# Shaping a minibinder against a Flavobacterium thiol-disulfide isomerase

Our target is a thiol-disulfide isomerase from Flavobacterium, or possibly just one domain of it.

Here is its sequence: MKSTIVIALLLFSNAGYTQEWYTNLDTAKARAISENKNILLVFSGSDWNPSSIALEKEVWQSEEFKADVLTHWVLLSADFPQKNPGSKPVNVQNDNMVLAEKYNRDGFFPWIVVLDKYGKVLGKTGYDTEMSVREYINHIKSFLR

And here is the 76-residue minibinder we start from: QREEIRFRLLYEMYLYFRNLEEELERQAQEASGDEALKKFAEEFLERFKRKKKKFEKGQISFKELAEFLLEFFEER

Predicted complex (target, then binder):
């Protein structure tokens, strides 16, 4: 039963999402340069961190955020699970470590880093669950000045 | 002079101590073994769970949790 649920979630995430989340920094930069966008890098603990789970459900899946992605963001994700950390492809595991070593050395989770298209840090923040979705989105966008 | 702690080590330490937490909880329920080991396990679990709650709320980092663990075992 639990294996079936995990498989269904993996299939859903691969087949149903319209947002493109990259895991490799160079690929994200190439796309950001091509589209003249900034990069939103998100460090998550998808199976253990309540605030990471809330962010996914309430902000990243919101229609307001999806609309912002069209004009502002190339999305870059680094997820660090507690259960079965080796289940991710080896290249994704390595890419996650490169990202964390560069942009989240102390290991805050969740951690959100706004980068320009060349990978320069414009701002960093955690998630404040007291903020509304709109307030949080505007907080992130405030680093783009 | 101080070596930088790599993120990979911080993450691996967290995974290790989460597994240890689970094992110590199981052994405490079996009510067997060395009394000194039992006392150590109870003290570790109490302090680790408090730090872990702060970490899961984003109030402290992997690095801060690792520092707690290093200090805890250094005192022992």
């Amino acid at each position: 039963m639990k294996s079936t649920i995990v498989i269904a979630l993996l299939l859903f995430s691969n087949a149903g999402y319209t947002q493109e989340w990259y895991t490799n920094l160079d690929t994200a930069k190439a796309r950001a340069i091509s589209e003249n966008k900034n990069i939103l890098l998100v460090f998550s603990g998808s199976d253990w961190n309540p605030s990471s789970i809330a962010l996914e459900k309430e902000v990243w899946q919101s229609e307001e955020f999806k609309a912002d992605v069209l004009t502002h963001w190339v999305l870059l994700s680094a997820d660090f699970p507690q259960k079965n950390p080796g289940s991710k492809p080896v290249n994704v595991q390595n890419d996650n470590m490169v990202l964390a070593e560069k942009y989240n050395r102390d290991g805050f989770f969740p951690w959100i880093v706004v980068l320009d298209k060349y990978g320069k840090v414009l701002g960093k923040t955690g998630y404040d669950t007291e903020m509304s979705v709109r307030e949080y989105i505007n907080h992130i966008k405030s680093f783009l000045r | 002079q101080r070596e930088e702690i790599r993120f990979r080590l911080l993450y691996e330490m967290y995974l290790y101590f989460r597994n240890l937490e689970e094992e110590l909880e199981r052994q405490a329920q079996e009510a067997s073994g060395d009394e000194a080991l039992k006392k150590f396990a109870e003290e570790f679990l109490e302090r680790f769970k408090r730090k872990k709650k702060k970490f899961e709320k984003g109030q402290i980092s992997f690095k801060e949790l690792a520092e707690f663990l290093l200090e805890f075992f250094e005192e022992r």

The site on the target has three parts: Trp48 to Ser51; a patch around Phe80, Gln82 and Met97; and the stretch from Ala100 through the Arg105–Phe109 loop. The binder's first helix lies against the patch, its second meets Trp48, and the start of its third hydrogen-bonds to the loop.

Every structure and binding effect we discuss is computed, not measured. In each round, a script mutates the best binder so far, which we call the working design, and we compare the two.

## Round 1: p.Arg6Thr

Swapped into the working design, p.Arg6Thr does not alter predicted binding. Arg6, in the binder's opening loop, forms a salt bridge with target Glu101, while the short threonine only grazes that residue. The charge pair seems dispensable, and the starting design stays.

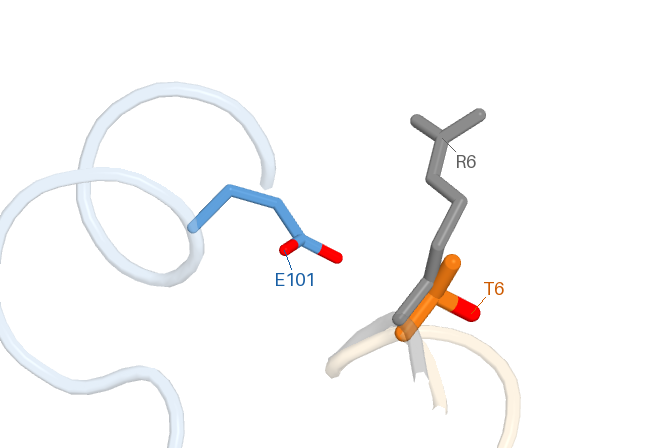
p.Arg6Thr beside target Glu101, with the old side chain in gray, the new one in orange and the target in blue. Each close-up shows one of several predicted models, with close polar atoms joined by dashes; the description keeps to bonds found in a majority of the models.

## Round 2: p.Ile5Leu/p.Phe7Arg/p.Tyr14Leu/p.Ser61Asn

This mutant should bind far less avidly than the working design, and it cannot be placed reliably on the target. Ile5 has no steady contact to lose. But Phe7 normally nestles among target Phe80, Met97, Ala100 and Phe109, Tyr14 hydrogen-bonds to target Gln82, and Ser61 to the backbone of target Asp106. Putting a charge in that greasy pocket is a plausible culprit, though we cannot separate the mutations. We keep none.

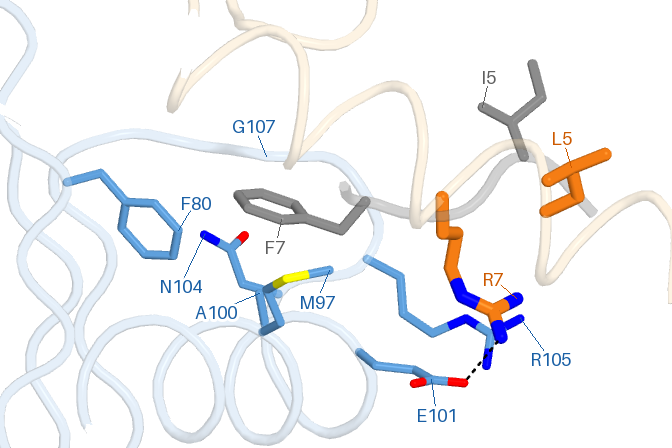
p.Phe7Arg and p.Ile5Leu, with target residues including Phe80, Met97, Ala100 and Glu101.

## Round 3: p.Glu56Ile

The thing to know about p.Glu56Ile is that it greatly weakens the predicted interaction. Glu56, in the second helix, rests against target Trp48 and Pro50 and makes a backbone hydrogen bond with Asn49. Isoleucine keeps the Pro50 and Asn49 contacts but loses Trp48, while the first helix gains contacts with target Glu101 and Gln82. These shifts hardly explain so large a drop. Glutamate stays.

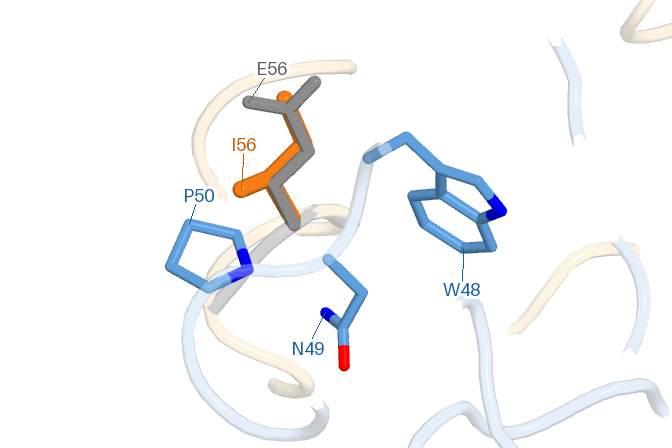
p.Glu56Ile beside target Trp48, Asn49 and Pro50.

## Round 4: p.Ser61Val

Where p.Ser61Val is made, predicted affinity falls steeply, and no trustworthy complex emerges. Ser61 sits just before the third helix, touching target Asp106 and Phe108 and hydrogen-bonding to the Asp106 backbone. Valine is branched and has no hydroxyl, so this tight junction probably needs serine's small size, its hydrogen bond, or both. We keep serine.

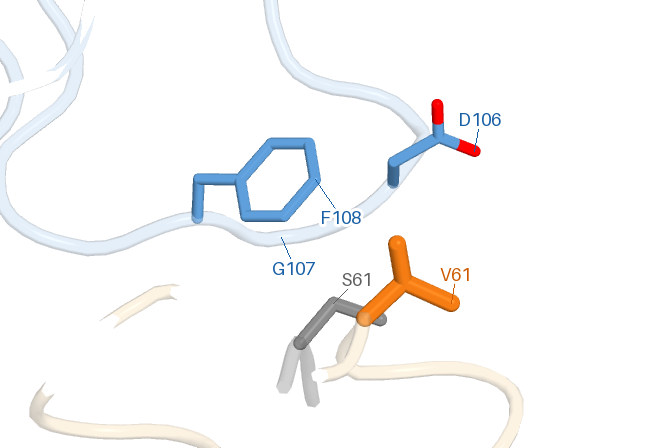
p.Ser61Val against target Asp106, Gly107 and Phe108.

## Round 5: p.Tyr14Phe/p.Lys52Met/p.Gln59Glu/p.Lys63Arg

We can flag this combination as a predicted affinity gain. Position 14 trades tyrosine's hydrogen bond to target Gln82 for ring contact with target Trp48. Arg63 keeps lysine's backbone bond and contact with target Asp106, then adds a salt bridge to it and a hydrogen bond to the Arg105 backbone. That suits arginine, whose broad tip can serve several partners.

Positions 52 and 59 make no steady contact before or after. Elsewhere, Arg6 settles against target Glu101, while Leu15 leaves target Pro85 and Glu56 leaves target Trp48. Phe14 and Arg63 look the likeliest contributors, but neither is isolated, and all four mutations enter the working design.

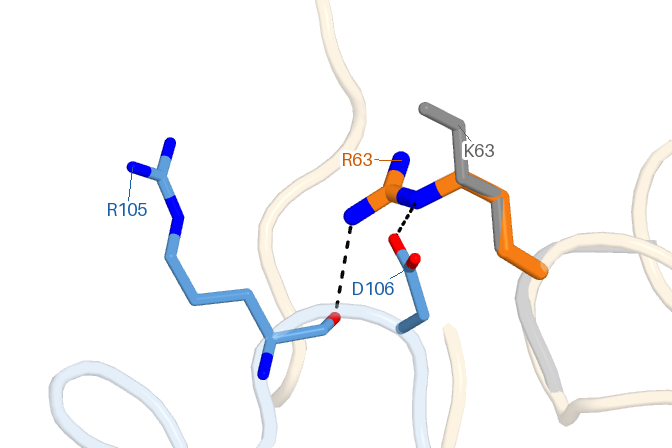
p.Lys63Arg with target Arg105 and Asp106.

## Round 6: p.Phe62Leu

Following p.Phe62Leu, the binder is expected to hold the target more tightly. Phe62, at the start of the third helix, touches target Trp48, Gly107 and Phe109. Leucine touches only Gly107 here, yet preserves the backbone hydrogen bonds to Asp106 and Gly107, and binder Phe55 gains contact with target Phe109. Perhaps a smaller hydrophobic group lets its neighbors settle better. We carry Leu62 forward.

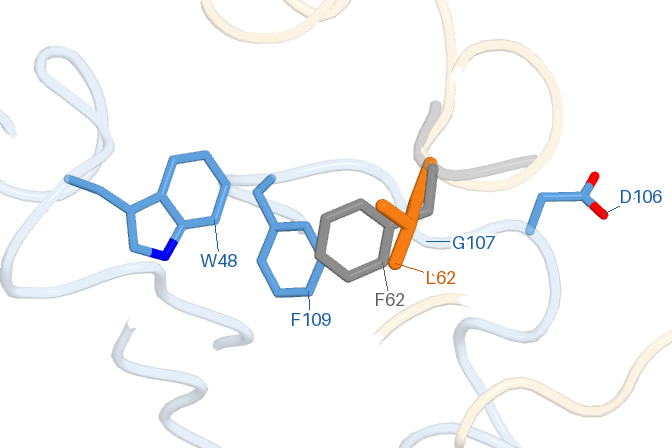
p.Phe62Leu among target Trp48, Asp106, Gly107 and Phe109.

## Round 7: p.Phe7Leu

Swapped into the working design, p.Phe7Leu impairs predicted binding. The Phe7 ring, on the first helix, reaches target Phe80, Met97, Ala100, Gly107 and Phe109. Leucine retains only Ala100 and the backbone bond with Glu101. It is still hydrophobic but apparently too small for this pocket, so phenylalanine stays.

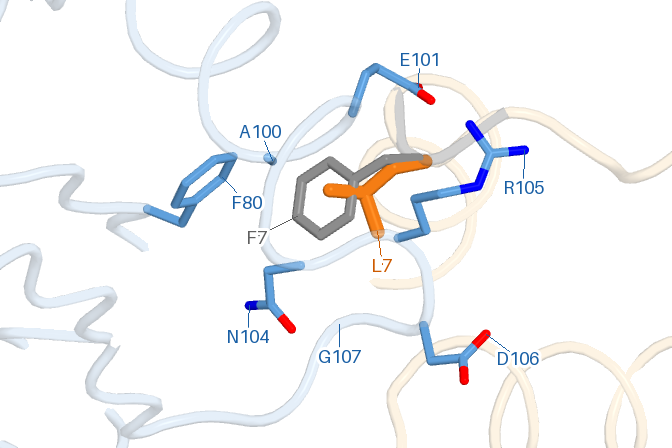
p.Phe7Leu, with target residues including Phe80, Ala100, Glu101 and Gly107.

## Round 8: p.Glu3Asp

The p.Glu3Asp mutant should bind about as the working design does. This shortens an acidic side chain in the opening loop, and neither version touches the target steadily. We leave Glu3 in place.

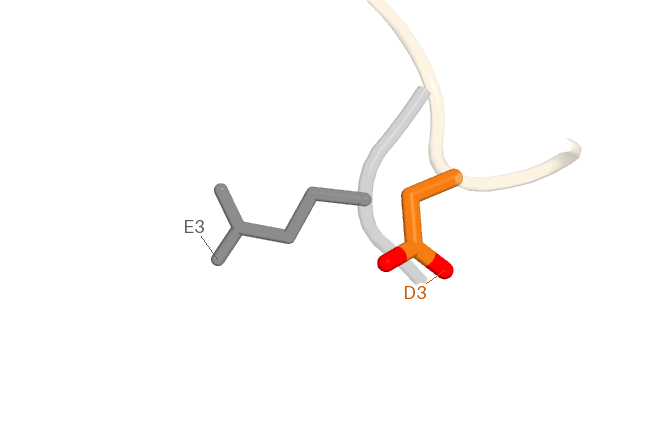
p.Glu3Asp, with no target residue close enough to draw.

## Round 9: p.Phe55Leu

What matters about p.Phe55Leu is that it strengthens the predicted interaction. Phe55, in the second helix, touches target Trp48 and Phe109, and leucine keeps only Trp48. But look at the rest of the binder: Phe14 now meets target Gln82, and Arg8 and Glu56 gain backbone hydrogen bonds with target Glu101 and Ser51, respectively. Trimming the ring may let the whole binder seat more closely. Leu55 joins the working design.

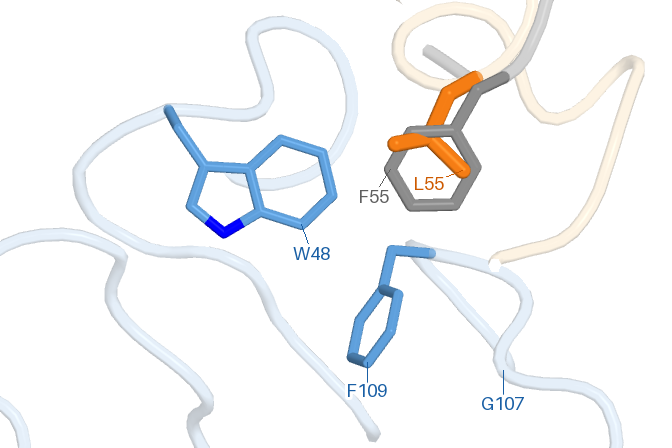
p.Phe55Leu near target Trp48, Gly107 and Phe109.

## Round 10: p.Arg6Lys

With p.Arg6Lys, predicted affinity is preserved. Both long, positive side chains lie against target Glu101, so the exchange changes little at this edge of the interface. Arg6 remains.

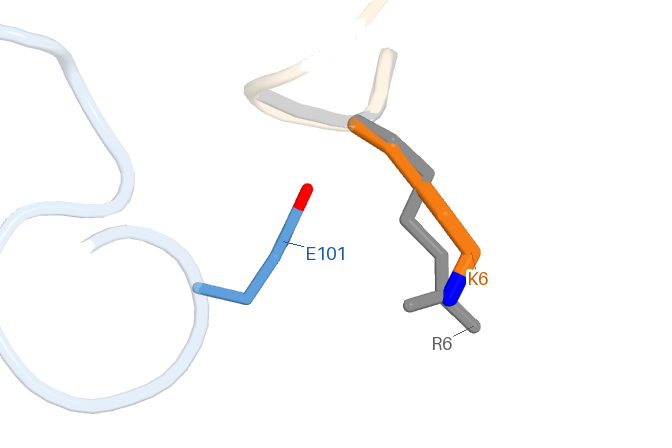
p.Arg6Lys beside target Glu101.

## Round 11: p.Tyr11Leu

The flag on p.Tyr11Leu is a predicted loss of affinity. From the first helix, Tyr11 covers target Phe80, Pro85 and Met97 and hydrogen-bonds to the Pro81 backbone. Leucine reaches only Phe80, and binder Phe14 also loses target Gln82. Both the ring and the hydroxyl may matter, since this mutation removes them together. We keep tyrosine.

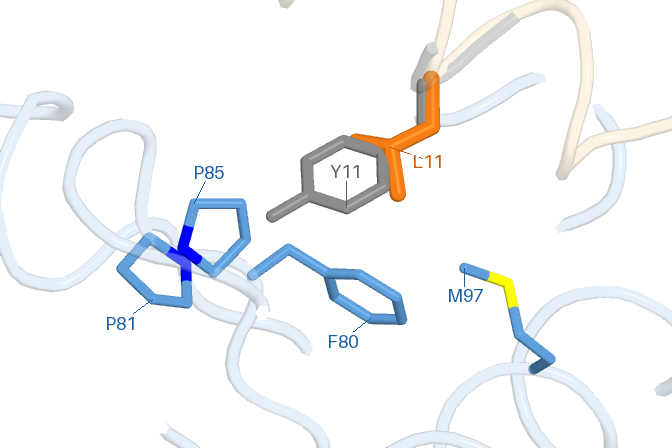
p.Tyr11Leu against target Phe80, Pro81, Pro85 and Met97.

## Round 12: p.Arg2Tyr

After p.Arg2Tyr, the binder is expected to hold on about as tightly as before. Neither residue engages the target steadily from the opening loop. Nearby, Glu4 loses its salt bridge to target Arg105 but also escapes the like charge of target Asp106, and those effects may cancel. Arg2 stays.

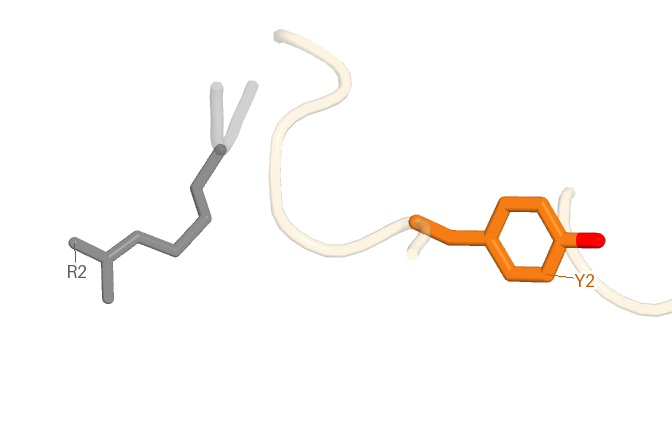
p.Arg2Tyr, with the old binder laid onto the new pose and no target residue close enough to draw.

## Round 13: p.Ile5Leu

Swapped in alone, p.Ile5Leu makes no real difference to predicted binding. Neither isomer has a steady target contact from this loop position, which suggests that the other mutations drove the drop in round 2. The working design is unchanged.

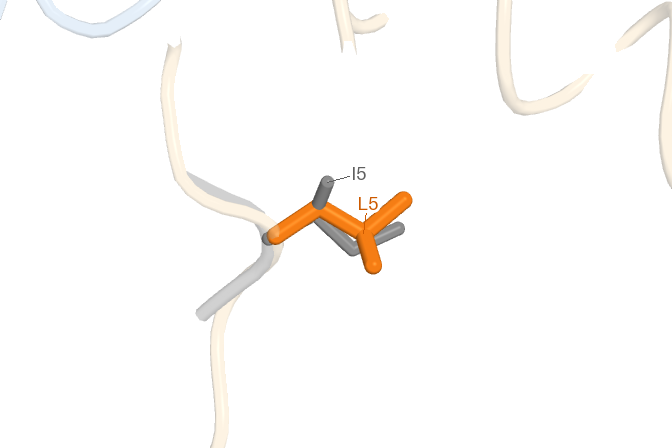
p.Ile5Leu, with no target residue within drawing range.

## Round 14: p.Leu55Gly

The p.Leu55Gly mutant should bind less avidly than the working design. Leucine leans on target Trp48, whereas glycine loses that contact and merely brushes Asn49 and Phe109. Glycine also tends to loosen helices. So smaller is not always better: this position seems to favor a medium-sized hydrophobic group, and we keep leucine.

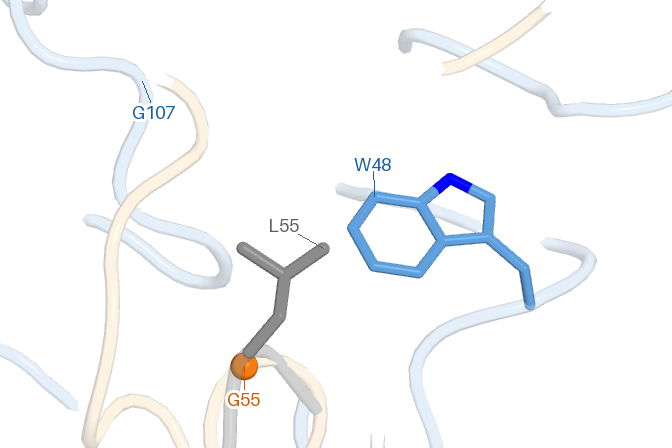
p.Leu55Gly near target Trp48 and Gly107.

## Round 15: p.Arg8Tyr/p.Gly58Asp/p.Leu62Ser/p.Glu64Leu

The point about this set is that it severely weakens the predicted interaction, leaving no dependable binding arrangement. Beforehand, Arg8 touches target Met97 and makes a backbone bond with Glu101, and Leu62 sits against target Gly107 and Phe109. Gly58 skims target Phe108 and Phe109, and Glu64 skims Phe108. Serine removes hydrophobic bulk and aspartate brings charge near aromatic rings. Either could hurt, but we cannot assign blame, and all four mutations are dropped.

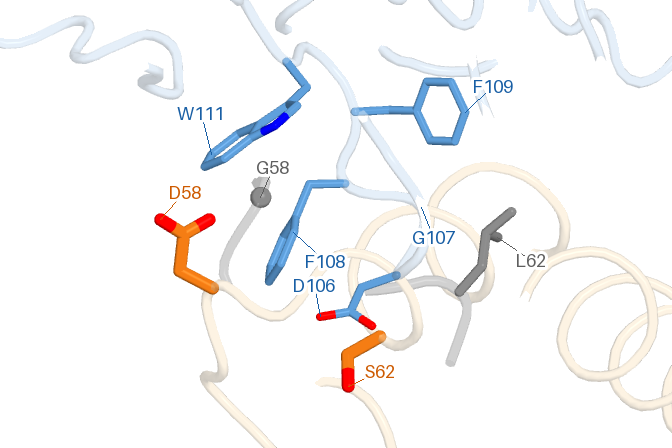
p.Leu62Ser and p.Gly58Asp, laid onto the earlier design's pose, near target Asp106 to Phe109 and Trp111.

## Round 16: p.Glu56Val

Where p.Glu56Val is made, predicted affinity holds roughly steady. Like glutamate, valine touches target Trp48 and Pro50 and keeps the backbone bond with Ser51, although the one with Asn49 goes. The negative charge therefore seems unnecessary here. Why did isoleucine fare so differently in round 3? Its extra bulk or the different surrounding sequence may matter, but the contacts don't settle it. Glu56 stays.

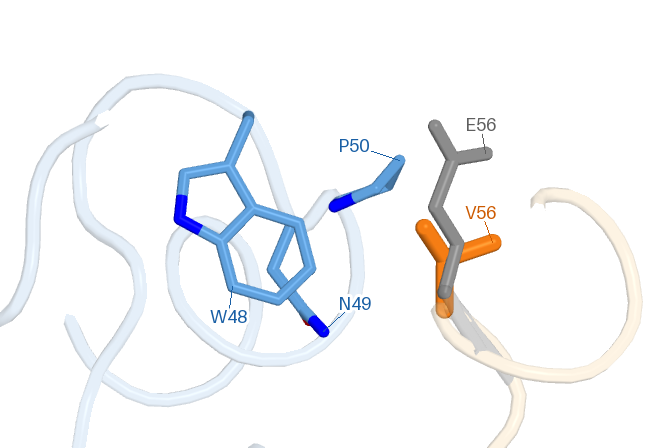
p.Glu56Val beside target Trp48, Asn49 and Pro50.

## Round 17: p.Phe14Arg

We flag p.Phe14Arg as a large predicted loss, with no convincing placement on the target. Phe14 reaches from the first helix to target Trp48 and Gln82. A flexible, charged side chain is probably a poor substitute for a flat ring in that space. We keep phenylalanine.

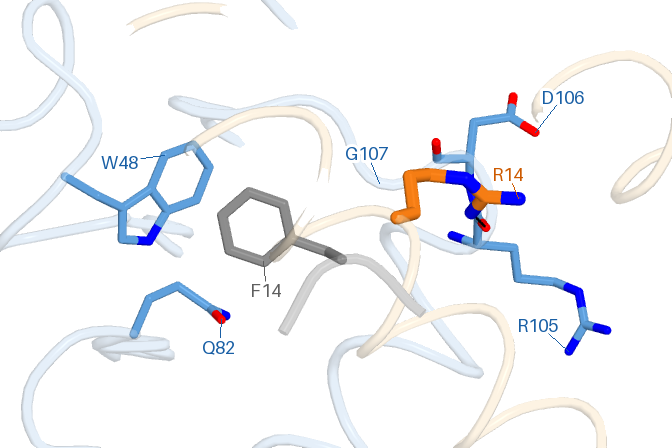
p.Phe14Arg, with target residues including Trp48, Gln82 and Arg105.

## Round 18: p.Phe14Leu/p.Leu55Gln/p.Ile60Val/p.Arg63Lys

Following these mutations, the binder is expected to bind much less tightly. Leu14 keeps target Trp48 but loses Gln82. Gln55 still touches Trp48 and adds a hydrogen bond to the target's Phe109 backbone, and Val60, like isoleucine, only grazes target Phe108. Lys63 gives up the salt bridge to target Asp106 and the bond to the Arg105 backbone.

Elsewhere, Arg18 and Glu22 gain contacts with target Gln82, while Arg6 and Arg8 lose theirs with target Glu101. The new polar bonds apparently fail to compensate, though no single cause is isolated. Nothing carries forward.

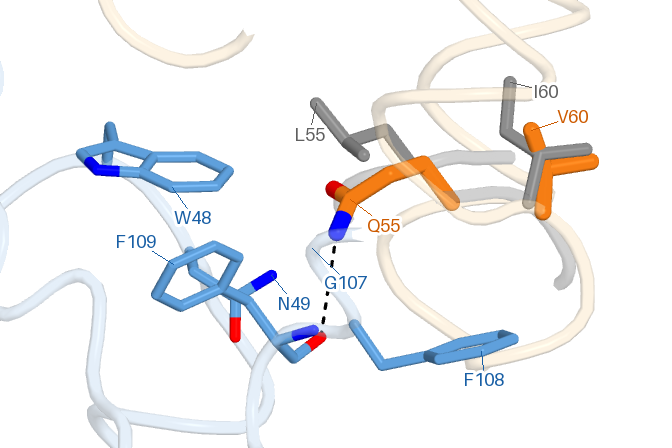
p.Leu55Gln and p.Ile60Val near target Trp48, Asn49, Gly107, Phe108 and Phe109.

## Round 19: p.Arg6Thr

Swapped into the present working design, p.Arg6Thr again leaves predicted binding essentially unchanged. Arginine lies against target Glu101 and threonine scarcely reaches it. Seeing this in two backgrounds suggests that the contact contributes little, and Arg6 stays.

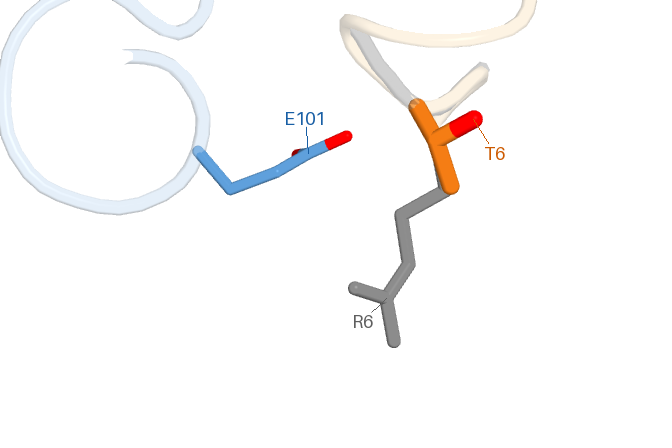
p.Arg6Thr next to target Glu101.

## What this target wants from a binder

Our best design comes from round 9 and carries p.Tyr14Phe/p.Lys52Met/p.Phe55Leu/p.Gln59Glu/p.Phe62Leu/p.Lys63Arg. It is predicted to bind far better than the starting design, through a confidently modelled interface.

Its sequence is: QREEIRFRLLYEMFLYFRNLEEELERQAQEASGDEALKKFAEEFLERFKRKMKKLEKGEISLRELAEFLLEFFEER

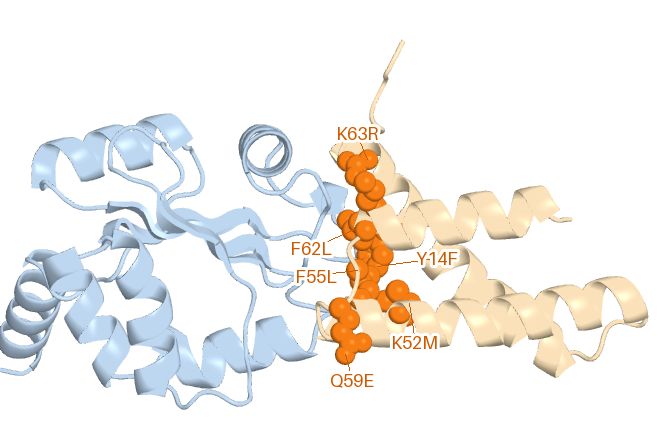
The whole final complex, with the target pale blue, the binder pale orange and the side chains that differ from the start as orange spheres.

On the binder's first helix, the predictions favor aromatic rings. Phe7 fills the pocket around target Phe80, Met97 and Phe109, Tyr11 adds surface contact and a bond to the target's Pro81 backbone, and Phe14 spans target Trp48 and Gln82.

At binder positions 55 and 62, they favor leucine over phenylalanine: moderate hydrophobic bulk against target Trp48 and against Gly107 and Phe109, respectively. Met52 also touches Trp48 in the final model, though it is never tested alone.

Along the target's Arg105–Gly107 stretch, they favor a small, polar Ser61 and backbone hydrogen bonds from binder positions 62 and 63. Arginine at 63, paired with target Asp106, looks preferable to lysine, although that comparison always comes with other mutations.

Binder positions 2, 3, 5 and 6 tolerate the changes tried singly, while position 56 calls for care, accepting valine in one background but not isoleucine in another. Above all, the predictions steer us away from shrinking the rings at 7 and 11, putting arginine at 14, stripping the side chain from 55, or replacing Ser61 with valine.